Nanobody variants against a bacterial HicB-like antitoxin

The site on this bacterial HicB-like antitoxin domain posed a mixed chemical problem. A strand offered backbone hydrogen bonds, while a neighboring helix and loops set hydrophobic side chains close to polar and acidic ones. A binder had to cover oily surface without leaving polar groups buried and unpaired.

The target sequence was: MQSVDDLQKKNKPQLISVVVENNQDGYLARIPGIQGAFAEGDTPQDAIFNCIDVLKIIIDYKKEQNKPLNLETIELSDDSCLTFAIPIQI

The starting nanobody (VHH) was: QLQLVESGGGLVQAGGSLRLSCTASGSSYAMGWFRQGPGKEREFVAVIASSKRGTYYVDSVKGRFTISRDNAKNTLYLQMNSLKSEDTAVYYCAAILYRGGGFDYWGKGTRVTVSS

This is the structural model for those sequences.
């Protein structure tokens, strides 16, 4: 039986960087440290979500292959908070 | 069951280009290309999500290969430019049917040989 500490440790969120750039035709997202992961979107939120979808596919694939993912992350504490600026049309 | 059929493989000189195609029998959450070179394990090459907006490439092909899909034809493409001898492999099309799933559907592969 796994301890509660083991389960909590496995579920602790990790912070990654996503860079979003505005192009004439929309937004481009990429992940520093993972070359080759790109996504586009009509909004910054869409570009970020599309990029995270691709990242999740690669993370899951590498886990199944028992291969390391060379991605720099920062472990979030239980009392961390995240703030986002999201553009909307009013 | 999703069916995947690759085509477009062949012999090409180093520095040349080749375009692979994969026709699918239906839609999927994501499609990708893998390859297996002589004496090597099968490796990931590229993936494109159903939105066509998210892609990922292995470092060794970045800037040389482009993955794309044509939803009207249920066809996945891999445009391969500036080919090198190390790109010689059997290329497989693969698909993830639903978000959260794995690459569970595979084609039989198409052979690409890059000569010097």
């Amino acid at each position: 039986m796994q301890s509660v500490d083991d389960l909590q440790k496995k579920n602790k969120p990790q912070l990654i960087s996503v860079v979003v750039e505005n192009n004439q035709d929309g937004y481009l997202a990429r992940i520093p440290g993972i070359q080759g992961a790109f996504a586009e979107g009509d909004t910054p939120q869409d570009a970020i979500f599309n990029c995270i979808d691709v990242l999740k596919i690669i993370i899951d694939y590498k886990k199944e292959q028992n291969k390391p993912l060379n991605l720099e992350t920062i472990e979030l504490s239980d009392d961390s908070c995240l703030t986002f600026a999201i553009p909307i049309q009013i | 069951q999703l069916q995947l059929v690759e085509s477009g493989g062949g012999l090409v000189q180093a520095g040349g280009s080749l375009r692979l195609s994969c026709t699918a029998s239906g839609s999927s959450y994501a499609m990708g290309w893998f390859r297996q070179g002589p004496g090597k394990e099968r490796e990931f090459v590229a993936v494109i999500a159903s939105s066509k907006r998210g892609t990922y490439y292995v470092d060794s092909v970045k800037g040389r290969f482009t993955i794309s899909r044509d939803n009207a034809k249920n066809t996945l493409y891999l445009q391969m430019n500036s080919l090198k001898s190390e790109d010689t492999a059997v290329y497989y099309c693969a698909a993830i049917l639903y978000r959260g799933g794995g690459f569970d559907y595979w084609g039989k592969g198409t052979r690409v040989t890059v000569s010097s």

All structures and binding effects described here were calculated, and none was measured. Residues are numbered sequentially along each chain, not by an antibody scheme. Each candidate carried one swap in the binder and was compared with the running best, initially the starting nanobody.

With isoleucine in place of Tyr29, computed binding went down. The tyrosine had rested against Ile57 on the target helix, and the variant had no reliable bound structure. Hydrophobic character alone was apparently insufficient here.

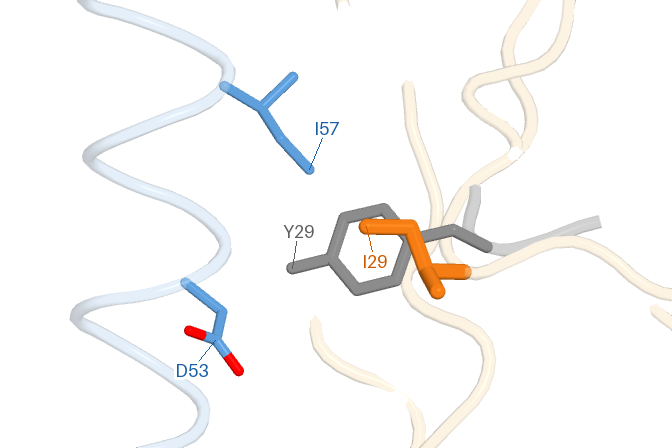
Isoleucine (orange) in place of binder Tyr29 (gray), with target Asp53 and Ile57 in blue. Here and below, any dashes link polar atoms that lie close in one sampled model; the text follows the consensus of the predictions, so the two can differ.

Histidine in place of Tyr56 was disfavored by the calculation. The tyrosine had touched target Ile34, Gly36, Ala37, Val54 and Ile58, spanning loop, strand and helix. The candidate could not be placed with confidence, but a smaller, more polar ring would plausibly fill that hydrophobic junction less well.

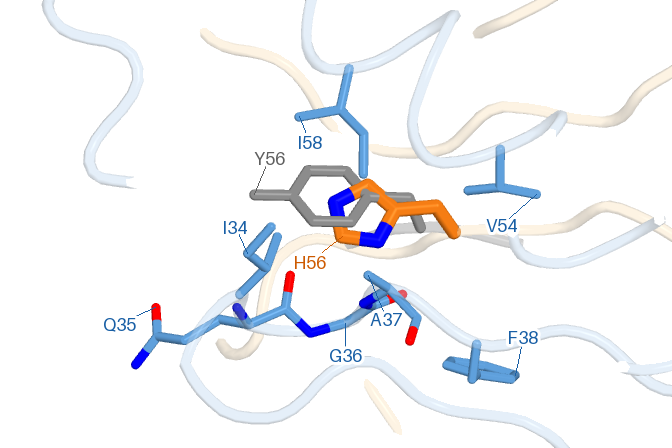
Histidine in place of binder Tyr56, near target Ile34, Ala37, Val54 and Ile58.

Valine in place of Tyr29 lowered computed binding. No dependable model showed what became of the contact with target Ile57. Like isoleucine, valine branches close to the backbone and may have lacked the ring's reach.

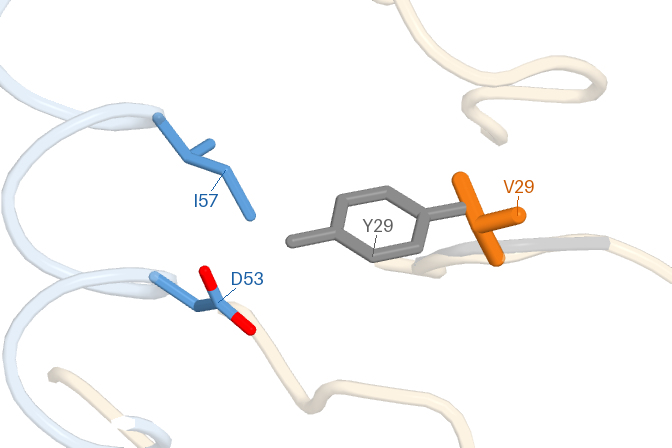
Valine in place of binder Tyr29, overlaid on the earlier design's pose beside target Asp53 and Ile57.

With methionine in place of Thr55, computed binding went up, and this candidate became the running best. The backbone hydrogen bond to target Phe38 persisted, and the longer, flexible side chain now lay against that residue too. Binder Tyr57 also gained contact with Phe38, while binder Lys62 lost it. Better nonpolar cover for the aromatic ring probably explained the gain.

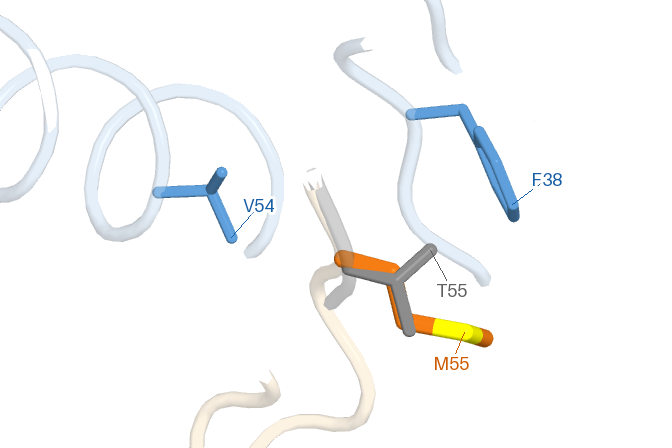
Methionine in place of binder Thr55, with target Phe38 and Val54.

Asparagine in place of Ser51 was favored by the calculation and was carried forward alongside Met55. The serine had made no consistent contact, whereas the asparagine formed a hydrogen bond to target Asn50. Its amide, which can both donate and accept such bonds, seemed to reach a partner that the short hydroxyl could not.

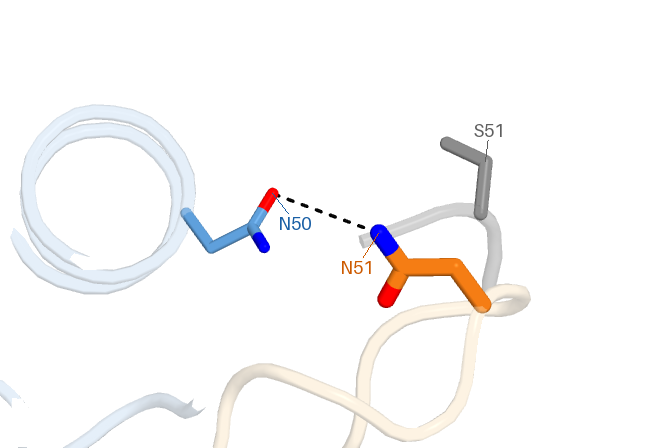
Asparagine in place of binder Ser51, with target Asn50.

Asparagine in place of Arg99 sent computed binding down. The arginine had formed a salt bridge with Asp53 on the target helix. The shorter, neutral asparagine found no lasting partner, suggesting that the charge pair mattered.

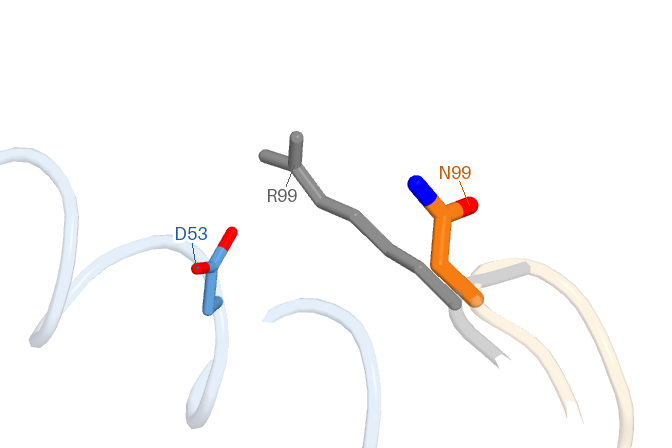
Asparagine in place of binder Arg99, with target Asp53.

Threonine in place of Tyr56 was strongly disfavored by the calculation. In the running best, the ring sat against target Ile34, Gly36, Ala37 and Ile58; with threonine, the binding arrangement was uncertain. Threonine kept a hydroxyl and histidine had kept a ring, so the two results together pointed to a need for a large aromatic surface.

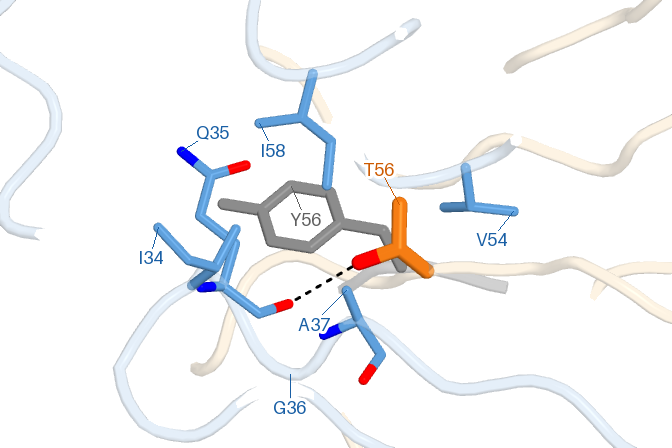
Threonine in place of binder Tyr56, near target Ile34, Gly36, Ala37 and Ile58.

With arginine in place of Tyr29, computed binding fell sharply. By this stage the tyrosine both contacted target Ile57 and hydrogen-bonded to target Asp53. Arginine might seem suited to a nearby acid, yet no trustworthy complex emerged. All three replacements were consistent with a preference for a flat ring with a polar tip.

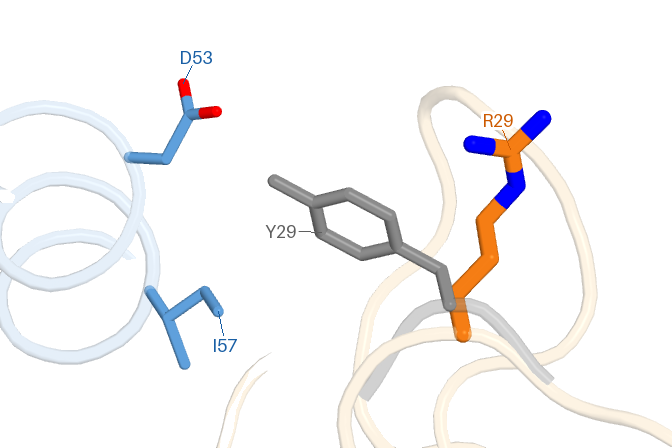
Arginine in place of binder Tyr29, overlaid on the earlier design's pose beside target Asp53 and Ile57.

Tyrosine in place of Arg99 reduced computed binding. The salt bridge to target Asp53 gave way to a glancing contact, and binder Phe44 lost its packing against target Ile58. A long but uncharged side chain appeared to be a poor substitute for a cation.

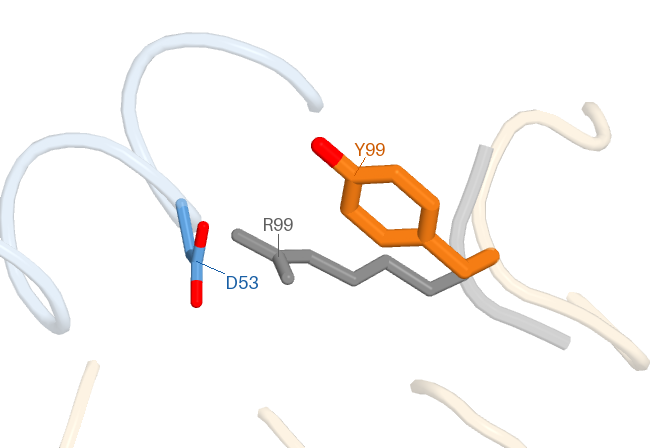
Tyrosine in place of binder Arg99, with target Asp53.

Leucine in place of Arg53 was disfavored by the calculation. Leucine preserved both the backbone hydrogen bond and the packing with target Glu40, but lost the salt bridge to target Asp42 and the contact with target Asn50. Since the strand pairing survived, the cost probably came from losing arginine's charge and reach.

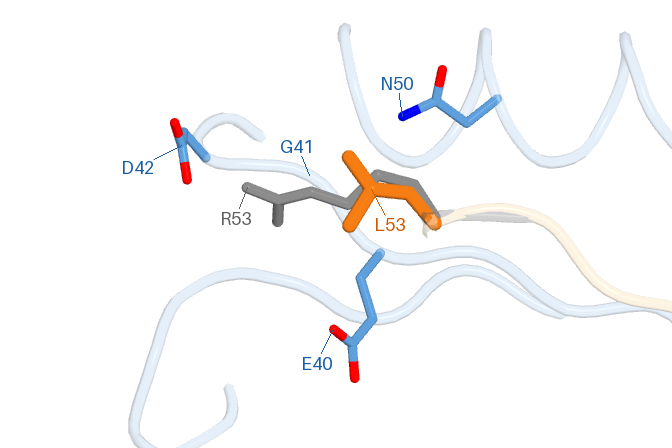
Leucine in place of binder Arg53, with target Glu40, Gly41, Asp42 and Asn50.

Tyrosine in place of Gly54 drove computed binding far down. The glycine had only grazed target Phe38, Ala39, Asn50 and Val54, between strand and helix. The variant's placement was unreliable, but a bulky ring may have found no room there, or the binder's loop may have needed glycine's backbone freedom.

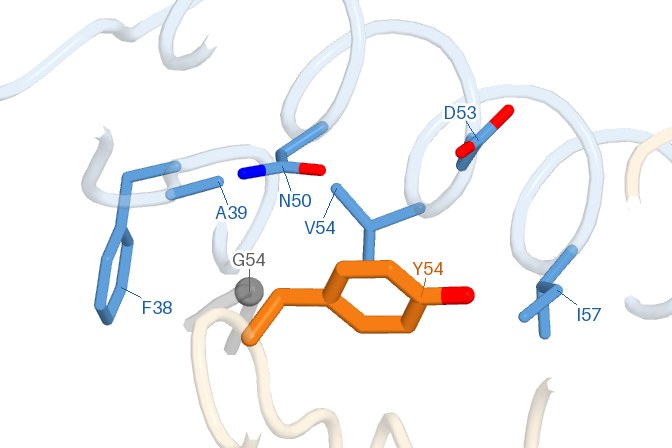
Tyrosine in place of binder Gly54, near target Phe38, Ala39, Asn50 and Val54.

Valine in place of Phe103 was heavily disfavored by the calculation. The phenylalanine had leaned on target Ile57, and the candidate yielded no well-defined complex. Valine is also hydrophobic, so the missing size and flat shape were the likelier causes.

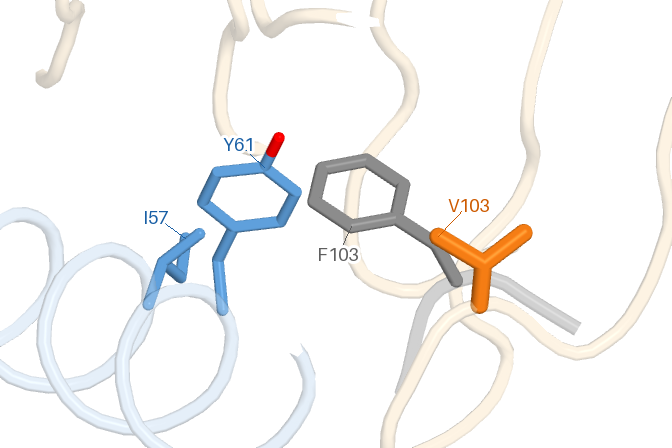
Valine in place of binder Phe103, with target Ile57 and Tyr61.

Lysine in place of Arg99 left computed binding essentially unchanged, and the running best kept its arginine. Lysine maintained the salt bridge to target Asp53, although binder Phe44 lost contact with target Ile58. This supported the idea that positive charge mattered more here than arginine's particular shape.

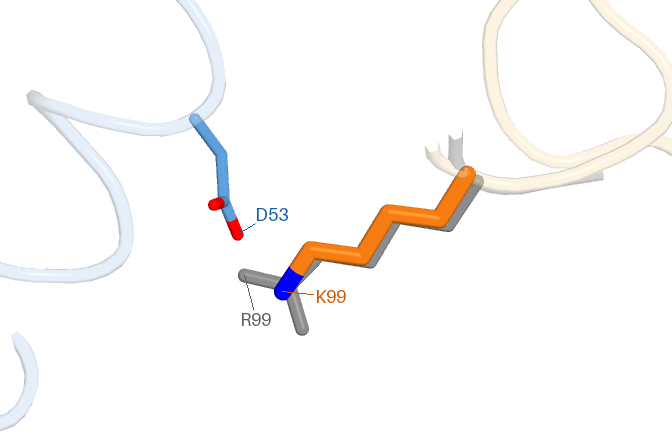
Lysine in place of binder Arg99, with target Asp53.

Methionine in place of Val47 raised computed binding and joined Met55 and Asn51 in the running best. Valine had scarcely reached target Val54 and Ile57, whereas methionine settled against both, presumably filling spare room along the helix. Binder Phe44 again lost contact with target Ile58. That loss had now accompanied worse, unchanged and better outcomes, so it did not seem decisive.

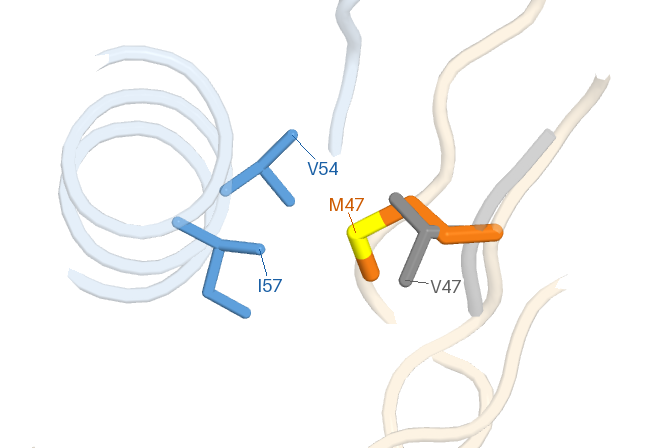
Methionine in place of binder Val47, with target Val54 and Ile57.

With methionine in place of Ala30, computed binding went down steeply. Alanine had just brushed target Ile57, and methionine made fuller contact with it, so the contacts did not explain the result. Crowding among the binder side chains already gathered around Ile57 was one possibility.

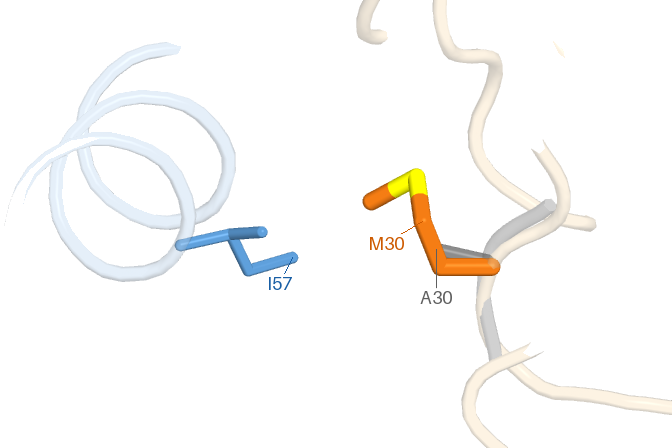
Methionine in place of binder Ala30, with target Ile57.

Leucine in place of Arg99 was strongly disfavored by the calculation. The salt bridge to target Asp53 vanished, with no stable contact to replace it. Binder Tyr29 also lost its hydrogen bond to Asp53, and binder Met47 its packing against target Val54. Stripping the acid of both partners may have contributed to the size of the drop.

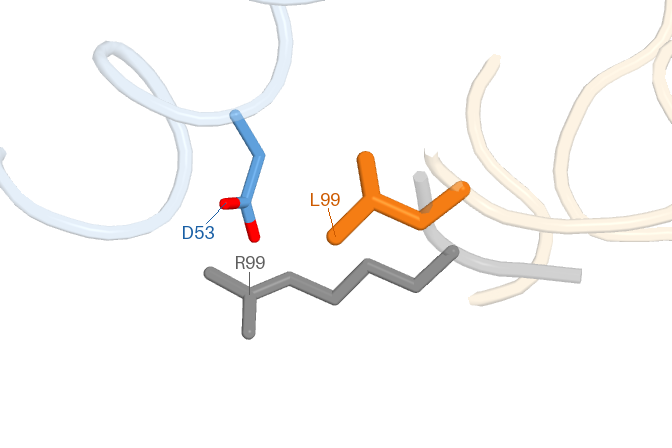
Leucine in place of binder Arg99, with target Asp53.

Leucine in place of Asn51 brought computed binding down. In the running best the asparagine only lightly touched target Asn50, and leucine made no regular contact at all. Together with the serine comparison, this suggested that an amide suited the position, even though its hydrogen bond did not persist in every model.

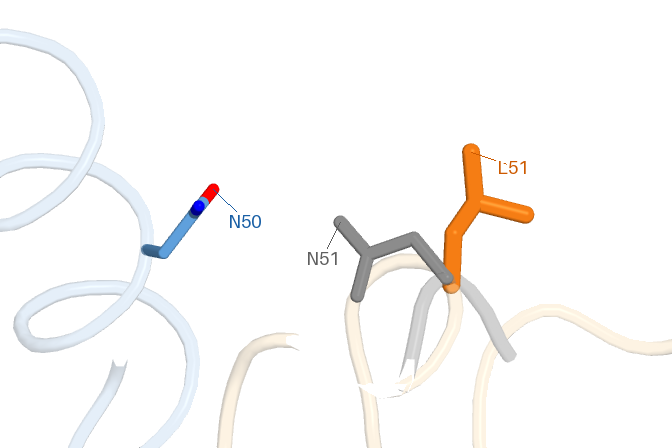
Leucine in place of binder Asn51, with target Asn50.

The best design overall carried methionine in place of Val47, asparagine in place of Ser51 and methionine in place of Thr55. Its computed binding ranked far above that of the start, and its interface was predicted with moderate confidence.

Its sequence was: QLQLVESGGGLVQAGGSLRLSCTASGSSYAMGWFRQGPGKEREFVAMIASNKRGMYYVDSVKGRFTISRDNAKNTLYLQMNSLKSEDTAVYYCAAILYRGGGFDYWGKGTRVTVSS

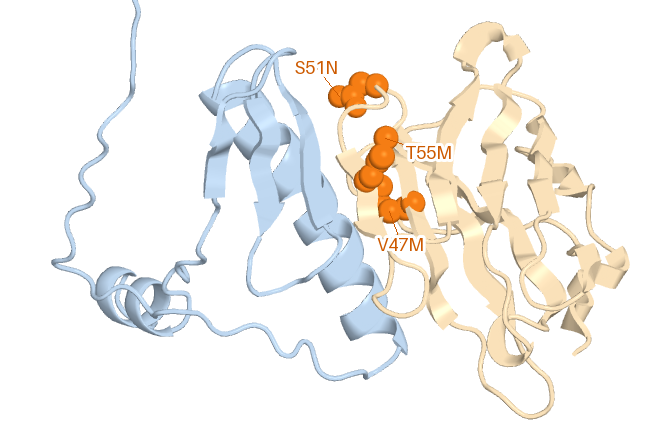
The whole final complex, with the target in pale blue, the binder in pale orange and the side chains that differ from the start as orange spheres.

Taken together, the predictions favored a binder that paired with the target's strand and adjoining loop while covering the hydrophobic face of its helix. Binder Arg53, Met55 and Tyr57 made backbone hydrogen bonds to target Glu40, Phe38 and Gly36, respectively. Methionine was preferred at binder position 55, against target Phe38, and at 47, against target Val54 and Ile57. Large aromatic rings were preferred at binder position 56, where loop, strand and helix met, and at 29 and 103, beside target Ile57. Binder Phe34 and Phe44 contacted target Tyr61, and binder Ile96 contacted target Ile57, but these were never varied.

Around that core, the calculations favored a positive charge at binder position 99 for target Asp53, arginine at 53 for target Asp42, and asparagine at 51 near target Asn50. They disfavored replacing the tested aromatic residues, removing either positive charge, or putting bulky side chains in place of binder Gly54 and Ala30, even where the added bulk made more contact.